# Mutating a minibinder against a muconolactone isomerase domain

The target was a muconolactone isomerase domain-containing protein from Intrasporangiaceae.

Target sequence: MKVLAISSNIGDTSALLADEAAEVDDLVRRGIALQVLVKADWSGAALLLEVPDLETARATVVALPIAAHGLTRFELTPVVEVPTPGSGDAGRAAEPRGHAG

Starting minibinder: SREEIMKKLAEAAAASGVISKEEMEELLRELEESGRGPSDKNMEGMIDFFEYYRKKREAEANQ

Predicted complex (target, then binder):
Amino acid sequence: MKVLAISSNIGDTSALLADEAAEVDDLVRRGIALQVLVKADWSGAALLLEVPDLETARATVVALPIAAHGLTRFELTPVVEVPTPGSGDAGRAAEPRGHAG
Amino acid sequence: SREEIMKKLAEAAAASGVISKEEMEELLRELEESGRGPSDKNMEGMIDFFEYYRKKREAEANQ
């Protein structure tokens, strides 16, 4: 199932941003994070997760460094991806790679 | 100074390949004008974030 995980920072995350990037990159390599977006004001992130259930999604995000230090909250929403005509490869080359939590 | 940190951040962003220098500078300007600019400390963390991706790119290019 796909889960949209959106974080909202509740403390100073600056010391953890590189560690967070490394851990989120690991989720991408494992196929758990399908897409990673950083809010433009760096107040949080959005992750599109591929997981078996909502419990696994929660366990995944609370283990990330920023959440594990109590510095962000994640909202988890099960989602269905709707195919869009003509949008196949259009965004792939411009896809953001960064994560800040 | 704040201006120096913002310049370093835009340079780090460009070196990482995540976002162009010009796009990062425009983004920072928009955030400042809306009162949502990151703190100087948060910008230091963002530089570290972009350094992770720069180092990752260099490591992959050497493999």

All structures and binding outcomes here were predicted by a model, and none was measured in an assay.

## The binder's second and third helices

Round 1 made F49N in the binder's third helix. The starting design, the first parent, had no reliable placement on the target, so Phe49 had no known partners. The calculation disfavored this swap of a ring for a small amide, and the variant could not be placed either.

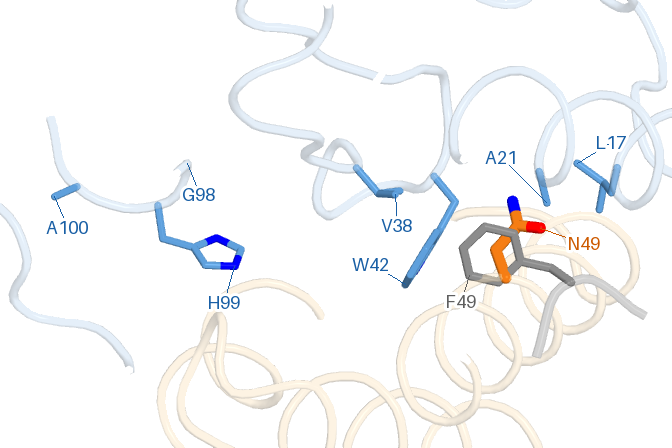
F49N with target Leu17, Ala21, Val38 and Trp42; old side chains are gray, new ones orange and target residues blue. Dashes in these pictures mark polar contacts in a single prediction; the text counts only contacts that most of the models share.

Round 2 paired L27F in the second helix with Y52R in the third, again without known contacts. The pair was disfavored. The pose stayed uncertain, and neither mutation could be singled out.

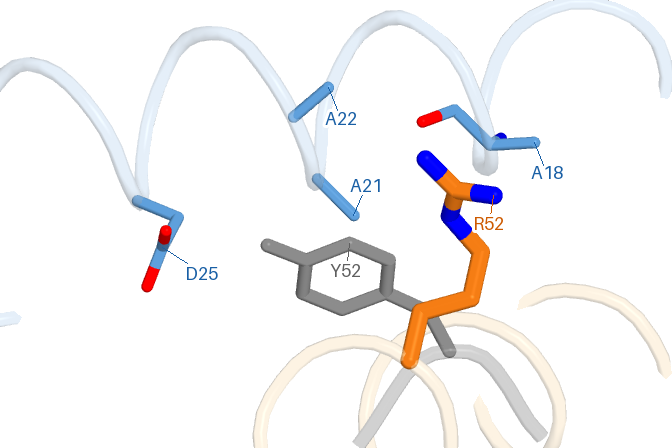
Y52R with target Ala18, Ala21, Ala22 and Asp25.

In round 3, L31K put a positive charge on the second helix in place of a leucine. The calculation disfavored it, with no dependable interface to show why.

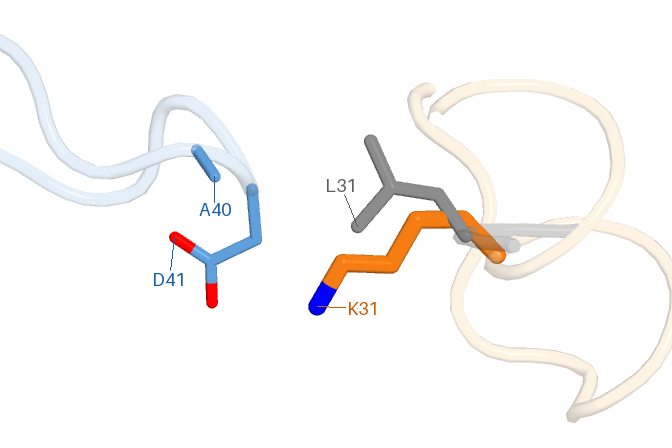
L31K with target Ala40 and Asp41.

Round 4 tried M46Q, making a third-helix side chain polar at similar length. This was disfavored too, and how the proteins met remained unresolved.

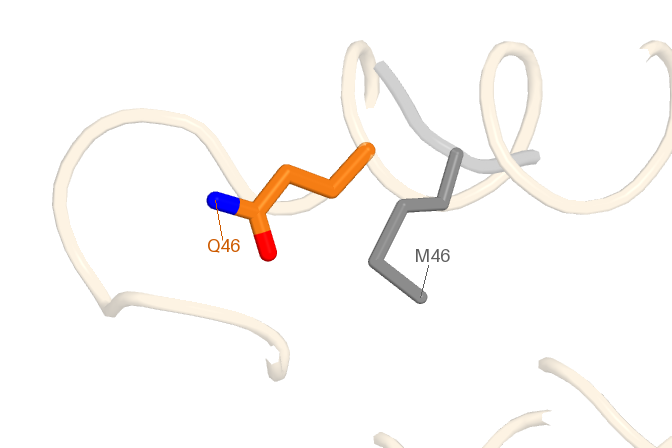
M46Q, with the old binder overlaid on the new pose and no target residue close enough to draw.

Round 5 combined L27R with N42A, adding a charge to the second helix and removing an amide from the third. The calculation preferred the parent, though neither design had a trustworthy pose.

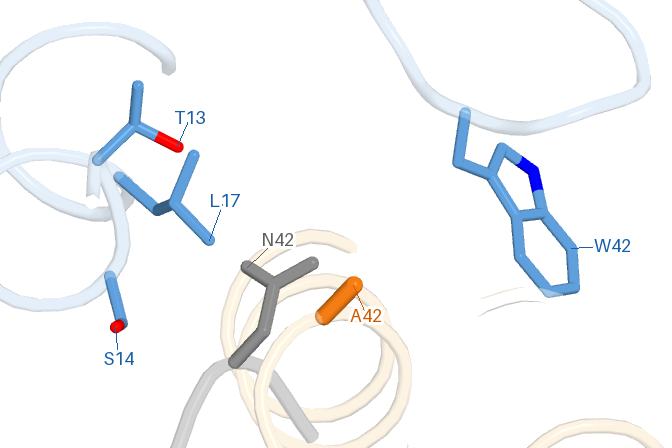
N42A with target Thr13, Ser14, Leu17 and Trp42.

Y52E and R57H, in round 6, shifted the far end of the third helix toward negative charge. They were disfavored, and there were still no contacts to interpret.

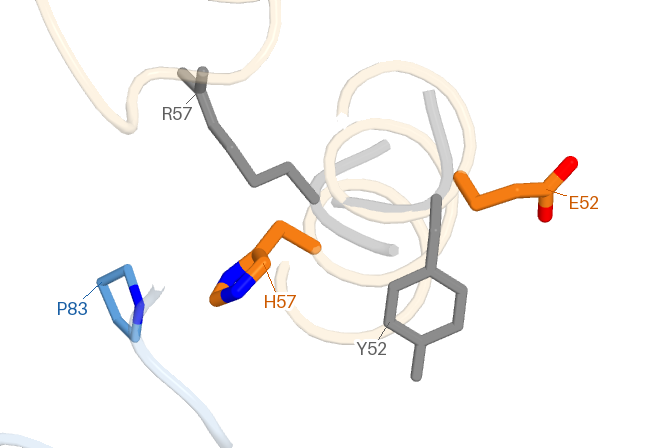
Y52E and R57H with target Pro83, the old binder overlaid on the new pose.

Round 7 introduced a branched side chain with L31I and an aromatic one with M46Y. The combination was disfavored and left the binder's position in doubt.

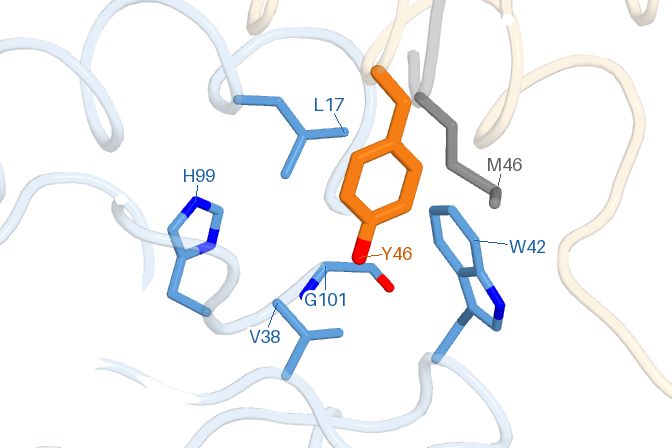
M46Y with target Leu17, Val38 and Trp42.

In round 8, F50S cut a third-helix ring down to a small hydroxyl-bearing side chain. The calculation disfavored it without settling on a pose, so the starting design remained the parent.

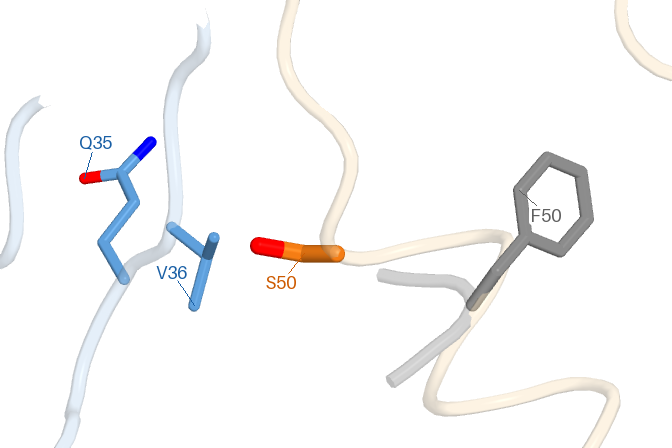
F50S with target Gln35 and Val36, the old binder overlaid on the new pose.

## Around the target's Trp42 and Leu17

Round 9 joined V18L, in a binder loop, to M46I; neither old residue had an assignable contact. The calculation favored the pair, which became the parent. An interface could now be read: binder Ile46 rested against target Trp42, while binder Leu18 had no consistent partner. A compact hydrophobic side chain may suit that indole ring better than flexible methionine, polar glutamine or bulky tyrosine, although Leu18 could have helped indirectly.

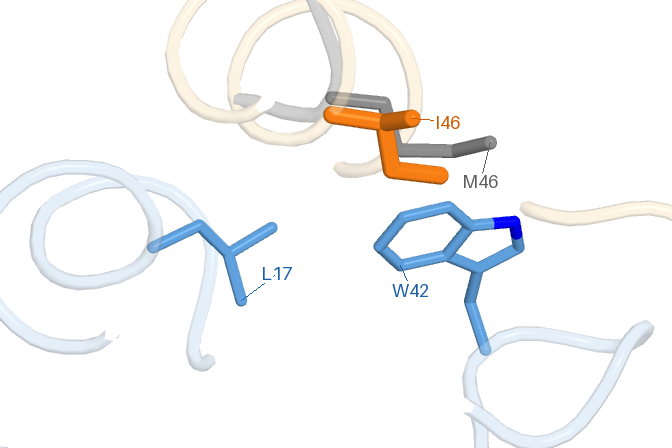
M46I with target Leu17 and Trp42.

Round 10 added a hydroxyl with F49Y. The binder's Phe49 had lain against target Leu17, Ala21, Val38 and Trp42, a hydrophobic patch spanning a helix, a strand and a loop. Tyrosine was favored and carried forward. It kept these contacts except Val38, so the contact pattern did not explain the gain. Unlike the earlier asparagine, it did preserve a ring to cover the patch.

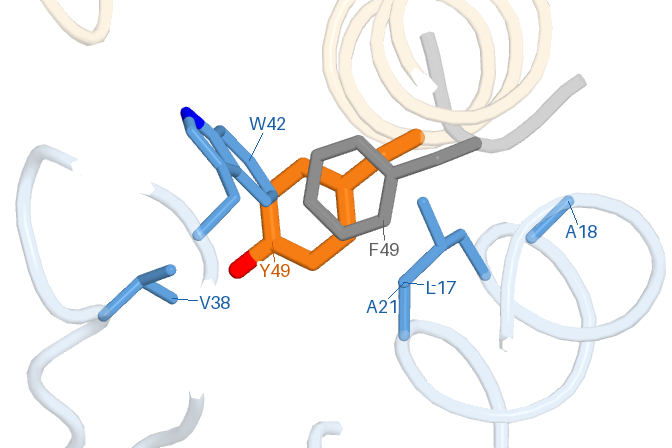
F49Y with target Leu17, Ala18, Ala21, Val38 and Trp42.

Round 11 made L18A and F50Y. In the parent, Leu18 had no regular target contact and Phe50 leaned on target Trp42. The calculation strongly disfavored the variant, which no longer had a reliable pose. The hydroxyl may have been hard to accommodate beside the tryptophan, or the smaller loop residue may have unsettled the binder.

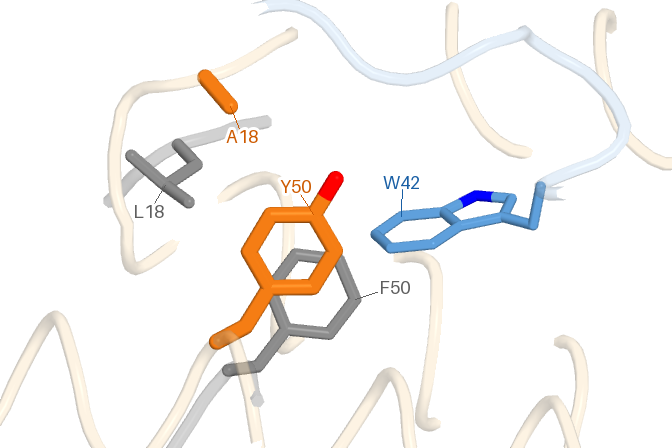
F50Y and L18A with target Trp42.

Round 12 tested N42M near the start of the third helix, where binder Asn42 had hydrogen-bonded to target Ser14, partly through backbone atoms. The mutation was favored and entered the parent. Met42 lay against target Ser14 and Leu17, plausibly extending the hydrophobic cover enough to outweigh the lost hydrogen bonds. Elsewhere, binder Tyr49 gained a hydrogen bond to the backbone of target Gly98, and binder Lys41 stopped touching Ser14.

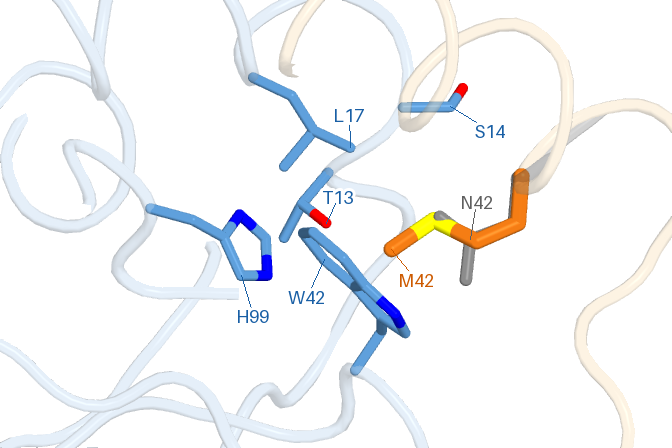
N42M with target Thr13, Ser14, Leu17, Trp42 and His99.

## The target's helix and tail

Round 13 combined Y53F and K56N. Binder Tyr53 had touched target Ala21, Pro96 and Arg97 and hydrogen-bonded to the backbone of Arg97 and Gly98, in the target's tail. Binder Lys56 had formed a salt bridge with target Asp25. This pair was heavily disfavored, and the pose became uncertain. Removing both the hydroxyl and the charge probably cost polar anchoring, though their shares could not be separated.

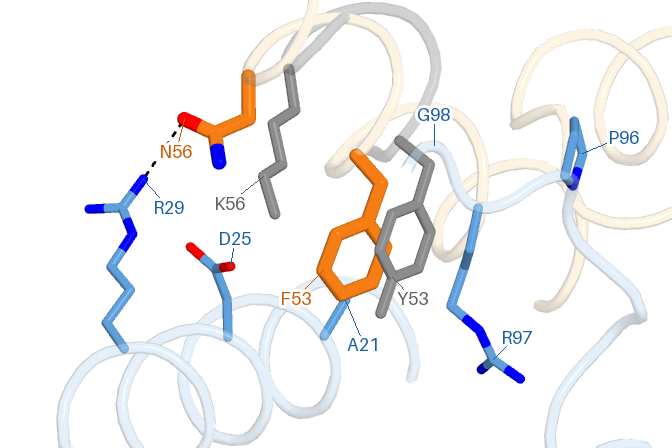
Y53F and K56N with target Ala21, Asp25, Pro96, Arg97 and Gly98.

Round 14 made L27M and Y49A. Binder Leu27 had rested on target Ala40, while Tyr49 had reached Leu17, Ala21, Trp42 and the tail from Arg97 to His99. The calculation disfavored the change. Ala49 retained only Leu17. Binder Met24, Met27, Leu28 and Leu31 now met target Trp42, with Met27 also touching Ala40, and Phe50 lost its hold on the tryptophan. The second helix's new contacts apparently could not make up for the missing ring.

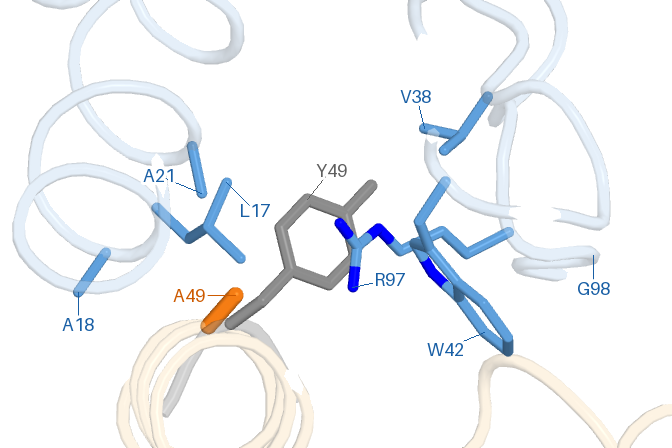
Y49A with target Leu17, Ala21, Val38, Trp42, Arg97 and Gly98.

## The rim and center of the interface

Round 15 brought R36A, in a binder loop, and D48L, in the third helix. Arg36 had only grazed target Asp41, and Asp48 had been just as marginal at target Ala18. The calculation was essentially indifferent, and the parent stayed. Both replacements made the same faint contacts, suggesting that neither charge was doing much at the interface.

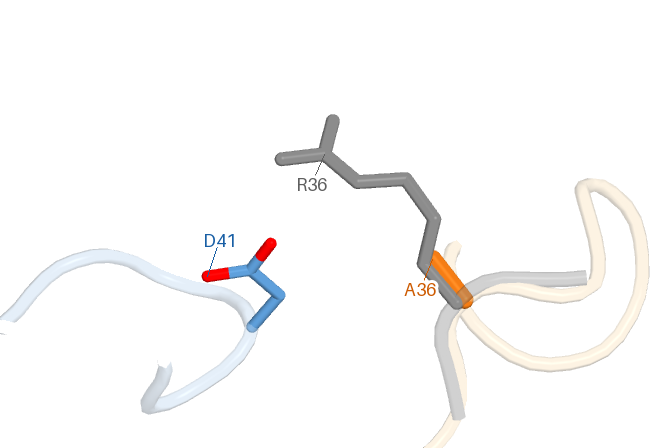
R36A with target Asp41.

In round 16, Y49K and F50A replaced neighboring binder rings. Tyr49 had covered target Leu17, Ala21, Trp42 and part of the tail, and Phe50 had also pressed on Trp42. The result was disfavored by a wide margin, with no credible pose remaining. A charged chain and a methyl group were probably poor substitutes on so hydrophobic a surface.

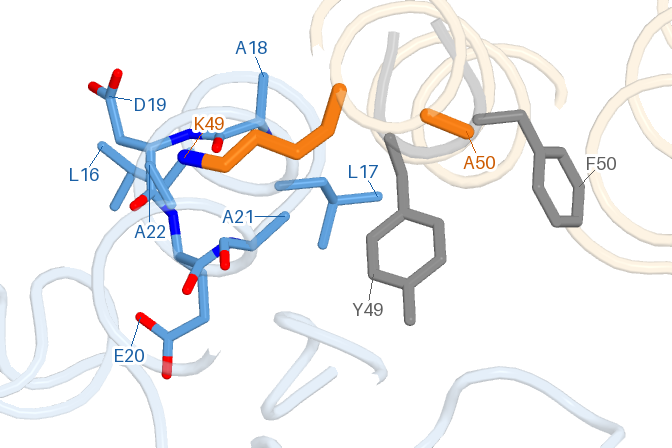
Y49K and F50A, overlaid on the parent's pose, with target Leu17, Ala18 and Ala21.

Round 17 tried L27Q with D48A. Binder Leu27 had sat against target Ala40, and Asp48 had brushed target Ala18. The calculation favored this variant, making it the parent. Gln27 only skimmed Ala40, Ala48 stayed marginal, and binder Tyr49 lost both its packing and its hydrogen bond with target Gly98. These contacts did not account for the gain. Alanine's preference for helices or a better-solvated position 27 might have contributed, but neither mutation was tested alone.

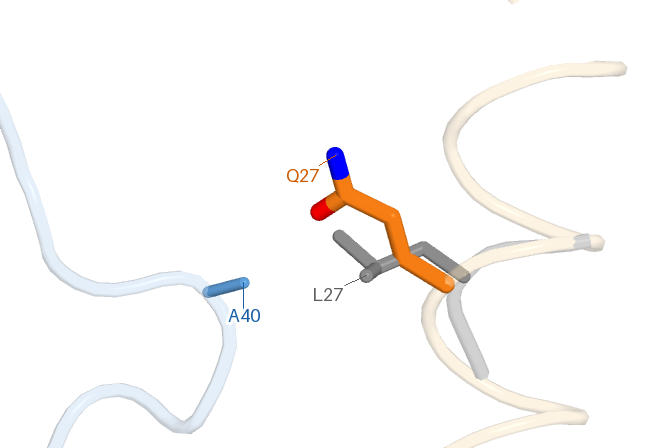
L27Q with target Ala40.

Round 18 combined K41G and Y53L. Binder Lys41 had made a salt bridge with target Asp12, and Tyr53 had rested on target Ala21. The calculation came down strongly against the pair, and the binder could no longer be placed with confidence. Glycine removed a charge partner and may have loosened the helix, while leucine gave up an aromatic surface; either could have been responsible.

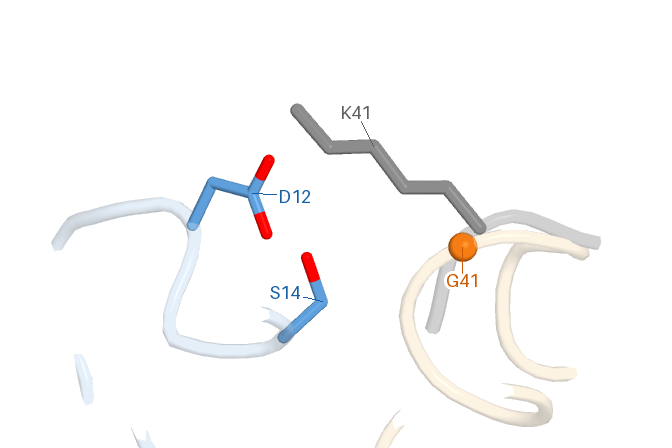
K41G, overlaid on the parent's pose, with target Asp12 and Ser14.

## What this target wants from a binder

The best design came from round 17 and carried V18L, L27Q, N42M, M46I, D48A and F49Y. The calculation favored it far above the start, and its predicted interface was confident.

Final minibinder: SREEIMKKLAEAAAASGLISKEEMEEQLRELEESGRGPSDKMMEGIIAYFEYYRKKREAEANQ

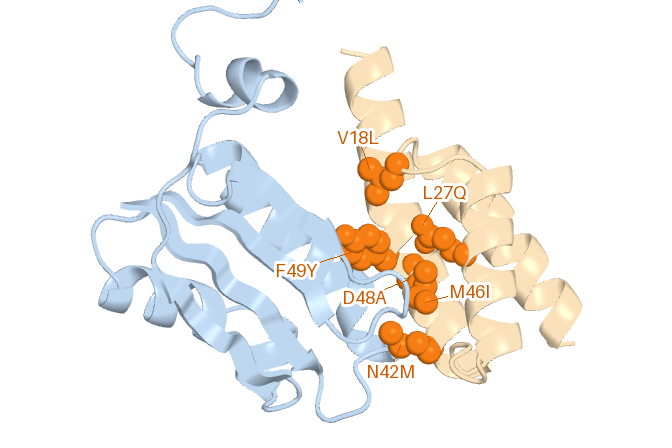
The final complex, with the target pale blue, the binder pale orange and side chains that differ from the start as orange spheres.

The predictions favored a binder helix with a hydrophobic center. Tyr49 covered target Leu17, Ala21, Val38 and Trp42 in the final model, Ile46 and Phe50 packed on Trp42, and Met42 lay over Ser14 and Leu17. Single mutations supported tyrosine at 49 and methionine at 42; the case for isoleucine at 46 rested on a pair.

Around that center, the favored design offered positive charges to the target's aspartates, with Lys41 meeting Asp12 and Lys56 meeting Asp25. Binder Tyr52 packed on target Ala21 and Ala22 and hydrogen-bonded to Asp25, Tyr53 rested on Ala21, and Leu31 touched Asp41. Binder positions 36 and 48 appeared tolerant, and the hydrogen bonds to the target's tail were dispensable.

The predictions argued against small or charged replacements for the rings at 49 and 50, and against glutamine at 46. Every variant that altered Leu31, Lys41, Phe50, Tyr52, Tyr53 or Lys56 was also disfavored, although most of those carried a second mutation that could have shared the blame.